Design review: a nanobody against the N-acetyltransferase domain of Arabidopsis GCN5-related N-acetyltransferase 2

The target was the N-acetyltransferase domain of the chloroplast enzyme GCN5-related N-acetyltransferase 2 from Arabidopsis thaliana. The binder was a nanobody, a single antibody domain that binds mainly through three loops, CDR1 to CDR3. Residues are numbered sequentially along each chain as shown, not by an antibody scheme.

Target sequence: IIFSSGGEIDVYDLQGLCDKVGWPRRPLVKLAAALKNSYMVATLHSVMKSSSDSDSSEGGDGEKQQEKKLIGMARATSDHAFNATIWDVLVDPEYQGQGLGKALVEKLVRALLQRDIGNISLFADSQVVDFYQNLGFEADPEGIKGMFWYPK
Starting nanobody sequence: QVQLQESGGGLVQPGGSLRLSCAASGRTSGIGAYSWFRQAPGKEREFVAVANVYTDKTFYADSVQGRFTVSRDDAKNTVYLQMNSLKPEDTAVYYCAIRRNSGFIIAGYYWGQGTQVTVSA

Predicted starting complex, target first:
């Protein structure tokens, strides 16, 4: 498993990961725009050699011939000064239970703090509130409420 | 909140078939995927299959590809797992899980209670 930050993400790979976690398909143009406009993007890749009974299946550049699969990501948007918000925390269901979501979020938080961003937020489903509290987030601090506009 | 109830587990001989069901009730709006996981004794819970509600795409773990099929009945808010050609290594507690559509909300899984599947001669 390889952690990366600041690298390019193939939007087709991201769309495939989103399909697997149960998100609706978002247009590739919008996915590309979201990634481009994110202050930070953290990714996880698995690295696998081709299955083979032969010990000599690879040449001297075995790492270039290794298959990499996008298995997780998280991103943050920011004004680059005061505020950042974490979005799209995804882990491939085949890789659940290994602390990978925690690692992605911790990496983003550390990087944001190193850039002197003081206000880091996210919007969490009730099922994961405890998870993020253990990472240092507080639900509804000071009675602050999220308000969402919906067209109808 | 959403509630999940699995059924259809049991004892079956190798090569046999079982069909698991998972009925969702309560707050069922916004479900983006139905997933199946399993946990064998002494092992970590592992992914088995997923059906994406929006794209109708399905994905399977390599160990069950070609033997298991996931399907949905949206009128009943129910997902099924058809398990064919069962092997002793398929013995586990099978869990239904859902993930809500949350492109703007960081979502987790909501889990069912599990149903035991035992494959033994």
């Amino acid at each position: 498993i390889i952690f990366s930050s600041g690298g390019e993400i193939d939007v087709y790979d991201l769309q495939g990961l989103c399909d697997k976690v149960g998100w609706p398909r978002r247009p590739l143009v919008k996915l590309a725009a979201a990634l481009k406009n994110s202050y930070m993007v953290a990714t996880l890749h698995s690295v696998m050699k081709s299955s083979s009974d032969s010990d000599s299946s690879e040449g001297g550049d075995g790492e270039k011939q290794q298959e990499k699969k996008l298995i997780g990501m998280a991103r943050a948007t920011s004004d680059h000064a005061f505020n950042a918000t974490i979005w799209d925390v995804l882990v491939d269901p085949e890789y659940q239970g290994q602390g990978l979501g925690k690692a992605l979020v911790e990496k983003l938080v550390r990087a944001l703090l190193q850039r002197d961003i003081g206000n880091i937020s996210l919007f969490a489903d009730s099922q994961v509130v405890d998870f993020y509290q253990n990472l240092g987030f507080e639900a509804d601090p000071e009675g602050i409420k999220g308000m969402f506009w919906y067209p109808k | 909140q959403v509630q999940l109830q699995e059924s259809g587990g049991g004892l079956v001989q190798p090569g046999g078939s079982l069909r698991l069901s998972c009925a969702a009730s309560g707050r069922t709006s916004g479900i983006g995927a139905y997933s199946w996981f399993r946990q064998a004794p002494g092992k970590e819970r592992e992914f088995v299959a997923v059906a994406n509600v929006y794209t109708d795409k399905t994905f399977y773990a390599d160990s069950v590809q070609g033997r298991f099929t996931v399907s949905r009945d949206d009128a009943k808010n129910t997902v099924y797992l058809q398990m064919n050609s069962l092997k002793p290594e398929d013995t586990a507690v099978y869990y239904c899980a859902i993930r809500r559509n949350s492109g703007f909300i960081i979502a987790g899984y909501y889990w069912g209670q599990g149903t035991q599947v035992t494959v033994s001669a």

Every structure, contact and change in binding described here was computed, and none was measured.

The site combined several surfaces. Target Ile86, Val89, Leu122 and Tyr132 formed a largely hydrophobic patch, while Trp23 and Pro24 offered a flat, greasy ledge beside the positively charged Arg25 and Arg26. Target Asp19, Asp88, Glu94 and Asp125 brought negative charge. In the starting model, binder Ile106 in CDR3 sat on the hydrophobic patch, Asn52 and Tyr54 in CDR2 covered the region around Trp23, and framework Phe47 rested on Pro93 and Glu94. Each variant below was compared with the parent sequence, meaning the best design up to that point.

1. The Asn101 to Lys, Ile106 to Val variant, with both edits in CDR3, was set against the parent sequence, and its predicted binding was inferior. Ile106 had covered target Ile86, Val89, Leu122 and Tyr132; Val106 kept only Val89 and Tyr132, along with the backbone hydrogen bonds to Phe123 and Asp125. Lys101 made only slight contact with Gly22 and Pro24. The smaller Val probably filled the patch less well, though the pair cannot be separated. The parent sequence stayed in place.

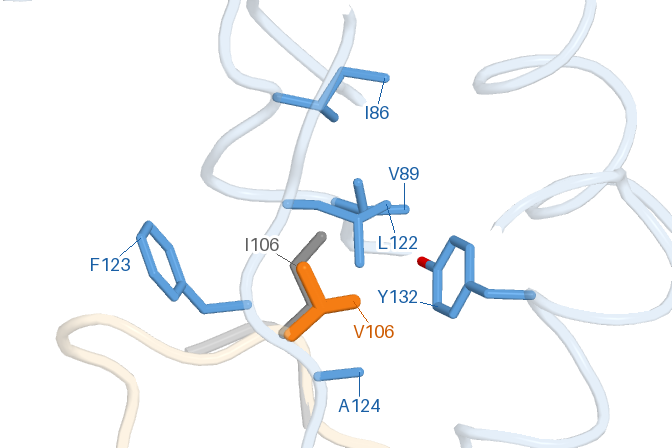
Ile106 to Val near target Ile86, Val89, Leu122, Phe123, Ala124 and Tyr132, with the old side chain gray, the new one orange and the target blue. Throughout, dashed lines are the polar contacts of just the one model drawn; the text follows the consensus of the predictions, so the two can differ.

2. Relative to the parent sequence, Ile106 to Phe was predicted to bind worse. Phe106 held all four of the hydrophobic contacts and added target Trp87 and Phe123. However, the backbone hydrogen bonds to Phe123 and Asp125 were gone, and nearby binder Tyr110 lost its contacts with Asp125. The likely inference is that the bulkier ring gained surface at the expense of polar contacts around it. The edit was not kept.

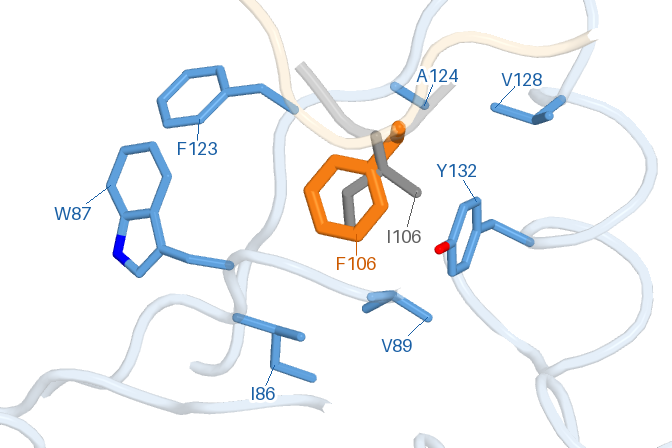
Ile106 to Phe near target Ile86, Trp87, Val89, Phe123, Ala124, Val128 and Tyr132.

3. Tyr54 to Met in CDR2 and Tyr109 to Arg in CDR3 were flagged together for a possible large loss of affinity, again only a prediction. In the parent sequence, Tyr54 lay against target Trp23 and Pro24, and Tyr109 against Gln96. The model could not place the variant reliably, so there were no new contacts to interpret and no way to divide the loss between the edits. Neither was carried forward.

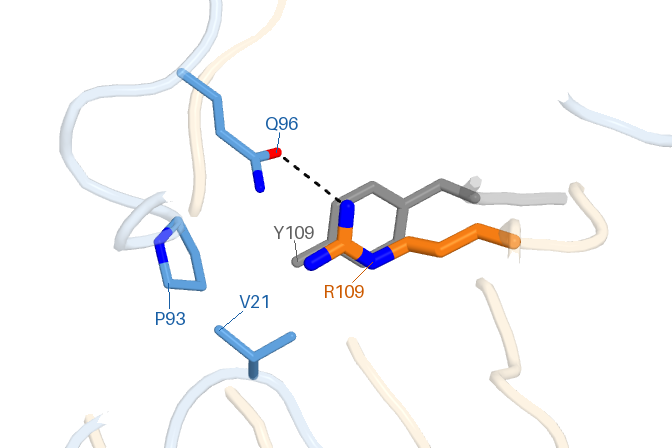
Tyr109 to Arg near target Val21, Pro93 and Gln96.

4. The Ile105 to Tyr, Ile106 to Leu variant, two neighboring CDR3 edits, had a tighter predicted grip on the target than before. Leu106 kept target Val89, Leu122 and Tyr132, exchanged Ile86 for Trp87, and preserved the backbone hydrogen bonds to Phe123 and Asp125. Tyr105 kept Asp125 and moved from Ala124 to Phe123. An aromatic side chain plausibly suited Phe123, but the two contributions were not isolated. Both edits entered the parent sequence.

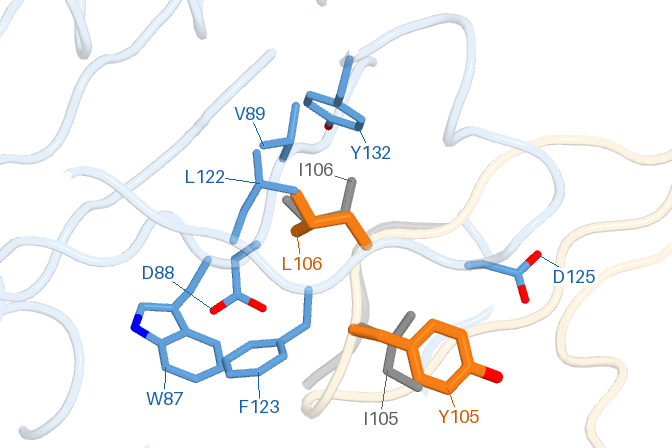
Ile106 to Leu and Ile105 to Tyr near target Trp87, Asp88, Val89, Leu122, Phe123, Asp125 and Tyr132.

5. Phe59 to Tyr in CDR2 with Tyr109 to Phe in CDR3, versus the parent sequence: the predicted binding advantage went strongly to the parent. Phe59 had rested on target Asp19 and Lys20. Tyr109 had touched Gln96 and made a backbone hydrogen bond to Gln127. One edit added a hydroxyl group and the other removed one, yet no trustworthy placement emerged. The contacts do not explain so large a loss, and both edits were dropped.

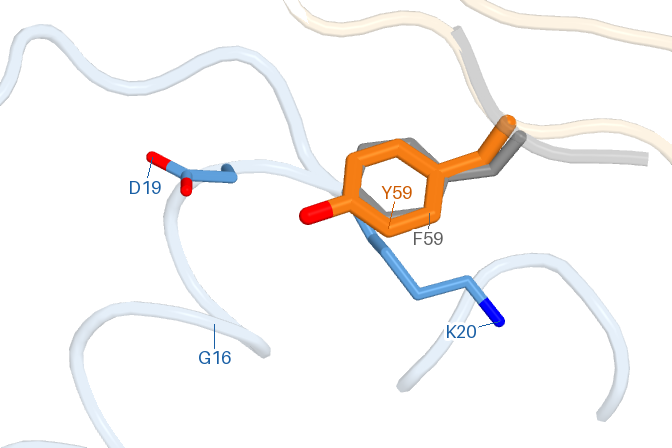
Phe59 to Tyr near target Gly16, Asp19 and Lys20.

6. Asn52 to Gln, a single edit in CDR2, was logged with predicted affinity much worsened. The Asn52 side chain had made hydrogen bonds to the backbone of target Asp19 and Trp23 while resting on Gly22. Gln carries the same amide on a longer side chain, so the extra length probably disturbed a close fit. That remains an inference, because the variant had no reliable modelled placement. Asn52 was retained.

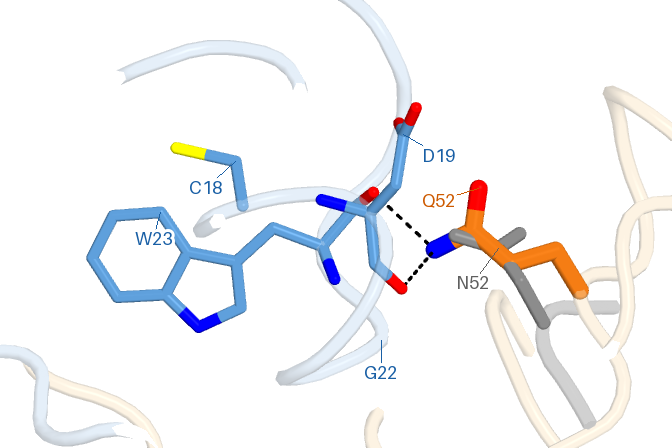
Asn52 to Gln near target Cys18, Asp19, Gly22 and Trp23.

7. The Gly32 to Ala variant, an edit in CDR1, was set against the parent sequence, and its predicted binding was far inferior. Gly32 had made only marginal contact with target Gly22. Ala adds just one methyl group, which may have been unwelcome in a tight spot, but the model gave no dependable placement and the old contact was too slight to account for the result. Gly32 stayed.

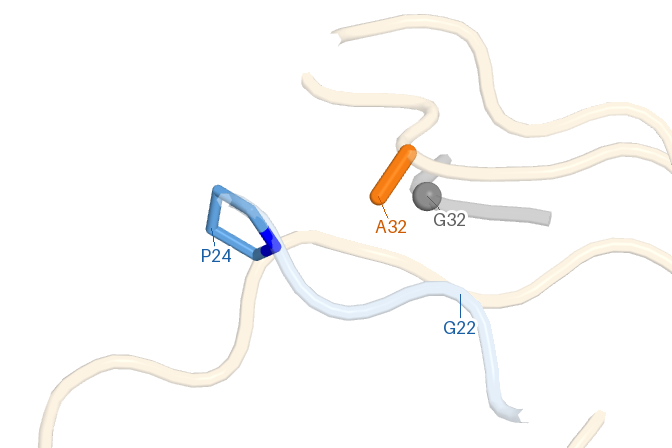
Gly32 to Ala near target Gly22 and Pro24.

8. Relative to the parent sequence, Asn101 to Tyr in CDR3 was predicted to bind better. Asn101 had only grazed target Gly22 and Trp23, whereas Tyr101 lay firmly against Trp23 and Pro24. A broad aromatic side chain probably matched this ledge better than a small polar one. As the only edit, it could be credited with the predicted gain, and it joined the parent sequence.

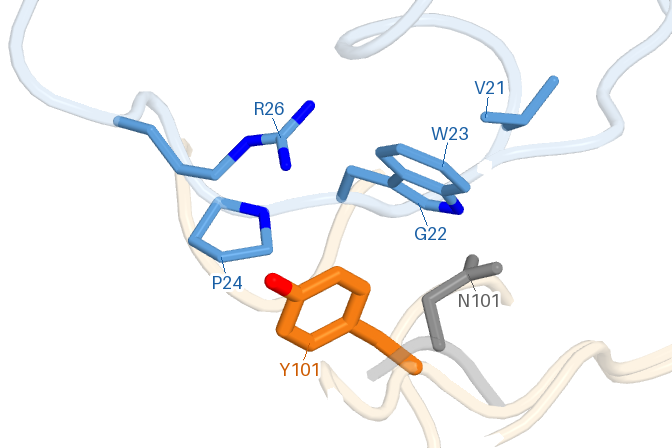
Asn101 to Tyr near target Val21, Gly22, Trp23, Pro24 and Arg26.

9. Phe104 to Arg and Ala107 to Thr, both in CDR3, were flagged together for a possible gain in affinity by prediction. Arg104 kept contact with target Phe148 and Tyr150 and added a hydrogen bond to Tyr150. Thr107 still made only light contacts, now including Trp23. Elsewhere, binder Arg100 gained a salt bridge with Asp125, while Arg99 lost contact with Val21. The added polar contacts may have helped, but the edits were not separated. Both were carried forward.

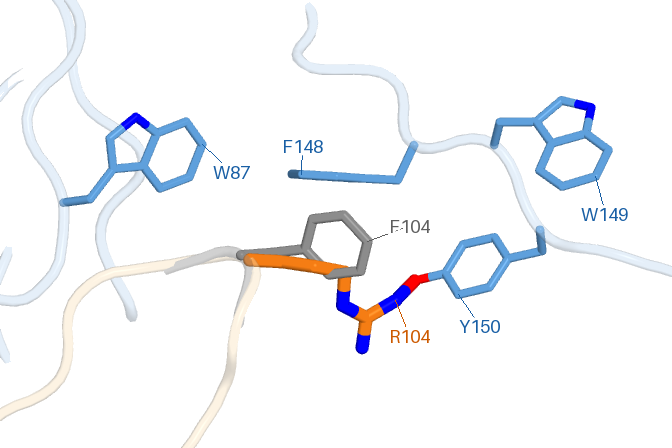
Phe104 to Arg near target Trp87, Phe148, Trp149 and Tyr150.

10. The Tyr101 to Asn variant, which restored the earlier residue in the updated background, had a looser predicted grip on the target than before. Asn101 kept target Trp23 but lost Pro24. The salt bridge between binder Arg100 and target Asp125 also disappeared, although Arg99 regained Val21. The loss again suggested that an aromatic side chain suited this ledge. Tyr101 remained.

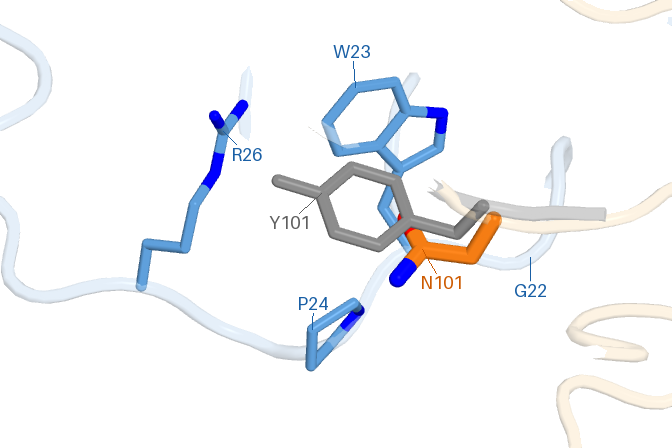
Tyr101 to Asn near target Gly22, Trp23, Pro24 and Arg26.

11. Arg99 to Pro with Tyr109 to Arg, both in CDR3, versus the parent sequence: the predicted binding advantage lay heavily with the parent. Arg99 had made a side-chain hydrogen bond to the backbone of target Val89; Pro99, which has no such polar group, touched Gly22 instead. Arg109 gave up Gln96 for a backbone hydrogen bond to Gln127. The hydrogen bond from binder Gln1 to Ser126 and the salt bridge from Arg27 to Asp125 were also lost. Blame could not be divided, and neither edit was kept.

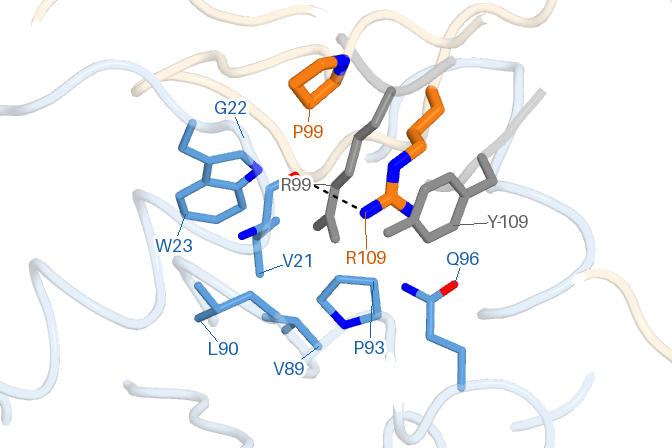
Tyr109 to Arg and Arg99 to Pro near target Val21, Gly22, Trp23, Val89, Leu90, Pro93 and Gln96.

12. Val50 to Glu and Thr55 to Phe, both in CDR2, were logged together with predicted affinity much worsened. Val50 had only skimmed target Lys20, and Thr55 had rested on Arg25. Glu might have been expected to attract Lys20, but the model settled on no dependable placement. The contacts therefore explain neither the result nor which edit mattered more. The parent sequence was unchanged.

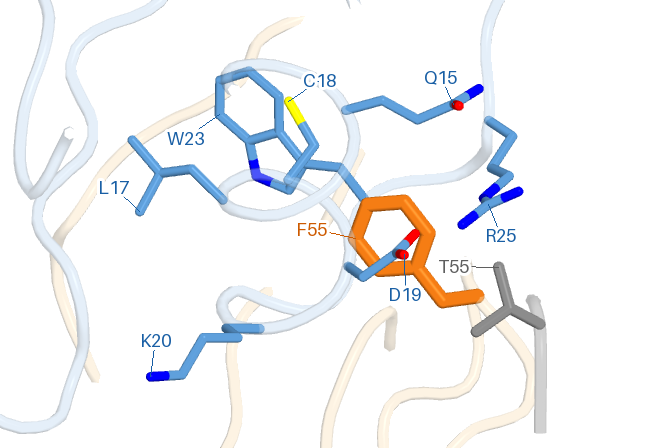
Thr55 to Phe, laid onto the earlier design's pose, near target Gln15, Leu17, Cys18, Asp19, Lys20, Trp23 and Arg25.

13. The Tyr105 to His, Leu106 to Val variant, again in CDR3, was set against the parent sequence, and its predicted binding was inferior. His105 kept target Phe123 but lost Ala124 and Asp125. Val106 lost Trp87 and Leu122 while keeping Val89, Tyr132 and the backbone hydrogen bonds. Two smaller side chains probably covered less of the surface, though their effects remained joined. Tyr105 and Leu106 stayed.

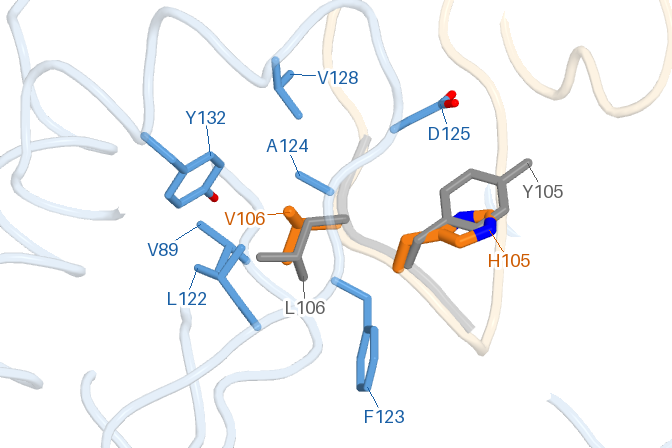
Leu106 to Val and Tyr105 to His near target Val89, Leu122, Phe123, Ala124, Asp125, Val128 and Tyr132.

14. Relative to the parent sequence, Tyr101 to Arg was predicted to bind worse. Arg101 still touched target Trp23 and Pro24 and gained a salt bridge with Asp88, but it also brought positive charge close to Arg26. Binder Arg104 lost its hydrogen bond to Tyr150. Repulsion from Arg26 and the missing aromatic ring probably outweighed the new salt bridge. Tyr101 was kept.

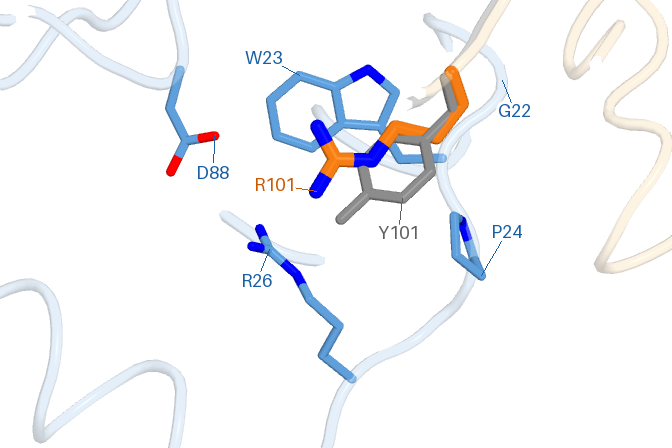
Tyr101 to Arg near target Gly22, Trp23, Pro24, Arg26 and Asp88.

15. Asn52 to Trp in CDR2 and Tyr109 to Ser in CDR3 were flagged together for a possible large loss of affinity, as predicted. The first replaced the side chain that made hydrogen bonds to the backbone of target Asp19 and Trp23; the second replaced the one resting on Gln96. Trp is much larger than Asn and cannot reproduce its amide contacts, which may have contributed. With no reliable placement and two edits, nothing firmer could be said. Both were rejected.

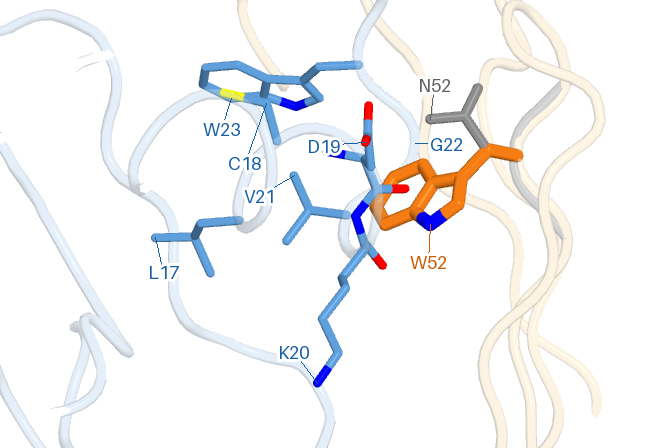
Asn52 to Trp, laid onto the earlier design's pose, near target Leu17, Cys18, Asp19, Lys20, Val21, Gly22 and Trp23.

16. The Tyr54 to Asn variant, a single CDR2 edit, had a looser predicted grip on the target than before. Asn54 gained a side-chain hydrogen bond to the backbone of target Gly22 and kept Pro24, but lost Trp23. Binder Arg104 also lost its hydrogen bond to Tyr150. The new polar contact probably did not make up for the lost aromatic surface. Tyr54 was retained.

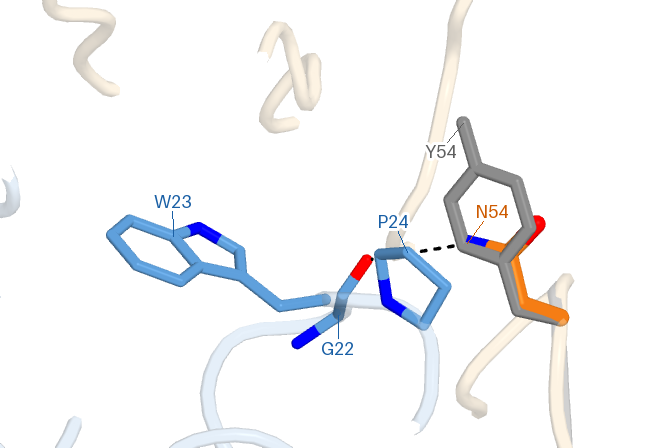
Tyr54 to Asn near target Gly22, Trp23 and Pro24.

The best design overall was therefore the parent sequence left by the ninth variant. It carried Asn101 to Tyr, Phe104 to Arg, Ile105 to Tyr, Ile106 to Leu and Ala107 to Thr, and its predicted binding was far better than that of the starting nanobody.

Final nanobody sequence: QVQLQESGGGLVQPGGSLRLSCAASGRTSGIGAYSWFRQAPGKEREFVAVANVYTDKTFYADSVQGRFTVSRDDAKNTVYLQMNSLKPEDTAVYYCAIRRYSGRYLTGYYWGQGTQVTVSA

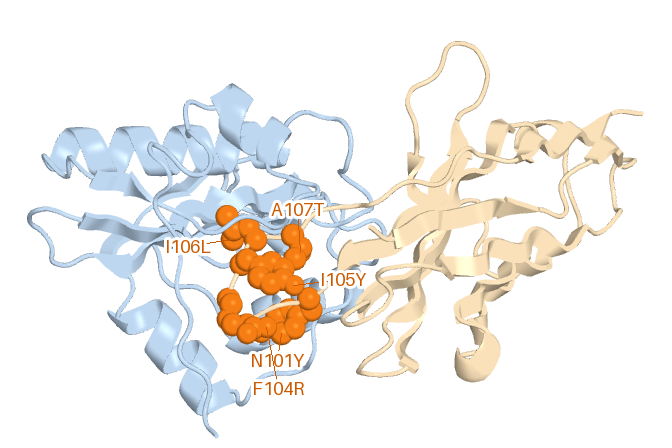
The whole final complex, with the target pale blue, the binder pale orange and the side chains that differ from the start shown as orange spheres.

What this target wanted from a binder, so far as the predictions show, was a CDR3 that combined hydrophobic and aromatic contacts with well-placed polar ones. At position 106, they favored a mid-sized hydrophobic side chain that preserved the backbone hydrogen bonds to target Phe123 and Asp125. Leu served in the best design, Phe alone did worse than Ile, and Val did worse in both of its paired tests. Tyr at 105 was favored alongside Leu106, but its own share is unknown.

The clearest lesson was at position 101, where Tyr against target Trp23 and Pro24 was favored over Asn in two backgrounds and over Arg in one. Tyr54 covered the same two target residues and was favored over Asn. Asn52 appeared to need both its amide and its short length, since even Gln was predicted to be far worse. Gly32 was also best left alone, for reasons the contacts did not reveal.

Arg104 offered both contact and a hydrogen bond at target Tyr150, though it was tested only together with Thr107. Arg27 and Arg100 paired with the negative charge of Asp125, whereas further positive charge beside Arg26 was best avoided. Every variant that changed Tyr109 was predicted to be far worse, but always with a second edit, so keeping Tyr there is prudent rather than proven. The same caution applies to Phe59, Arg99, Val50 and Thr55.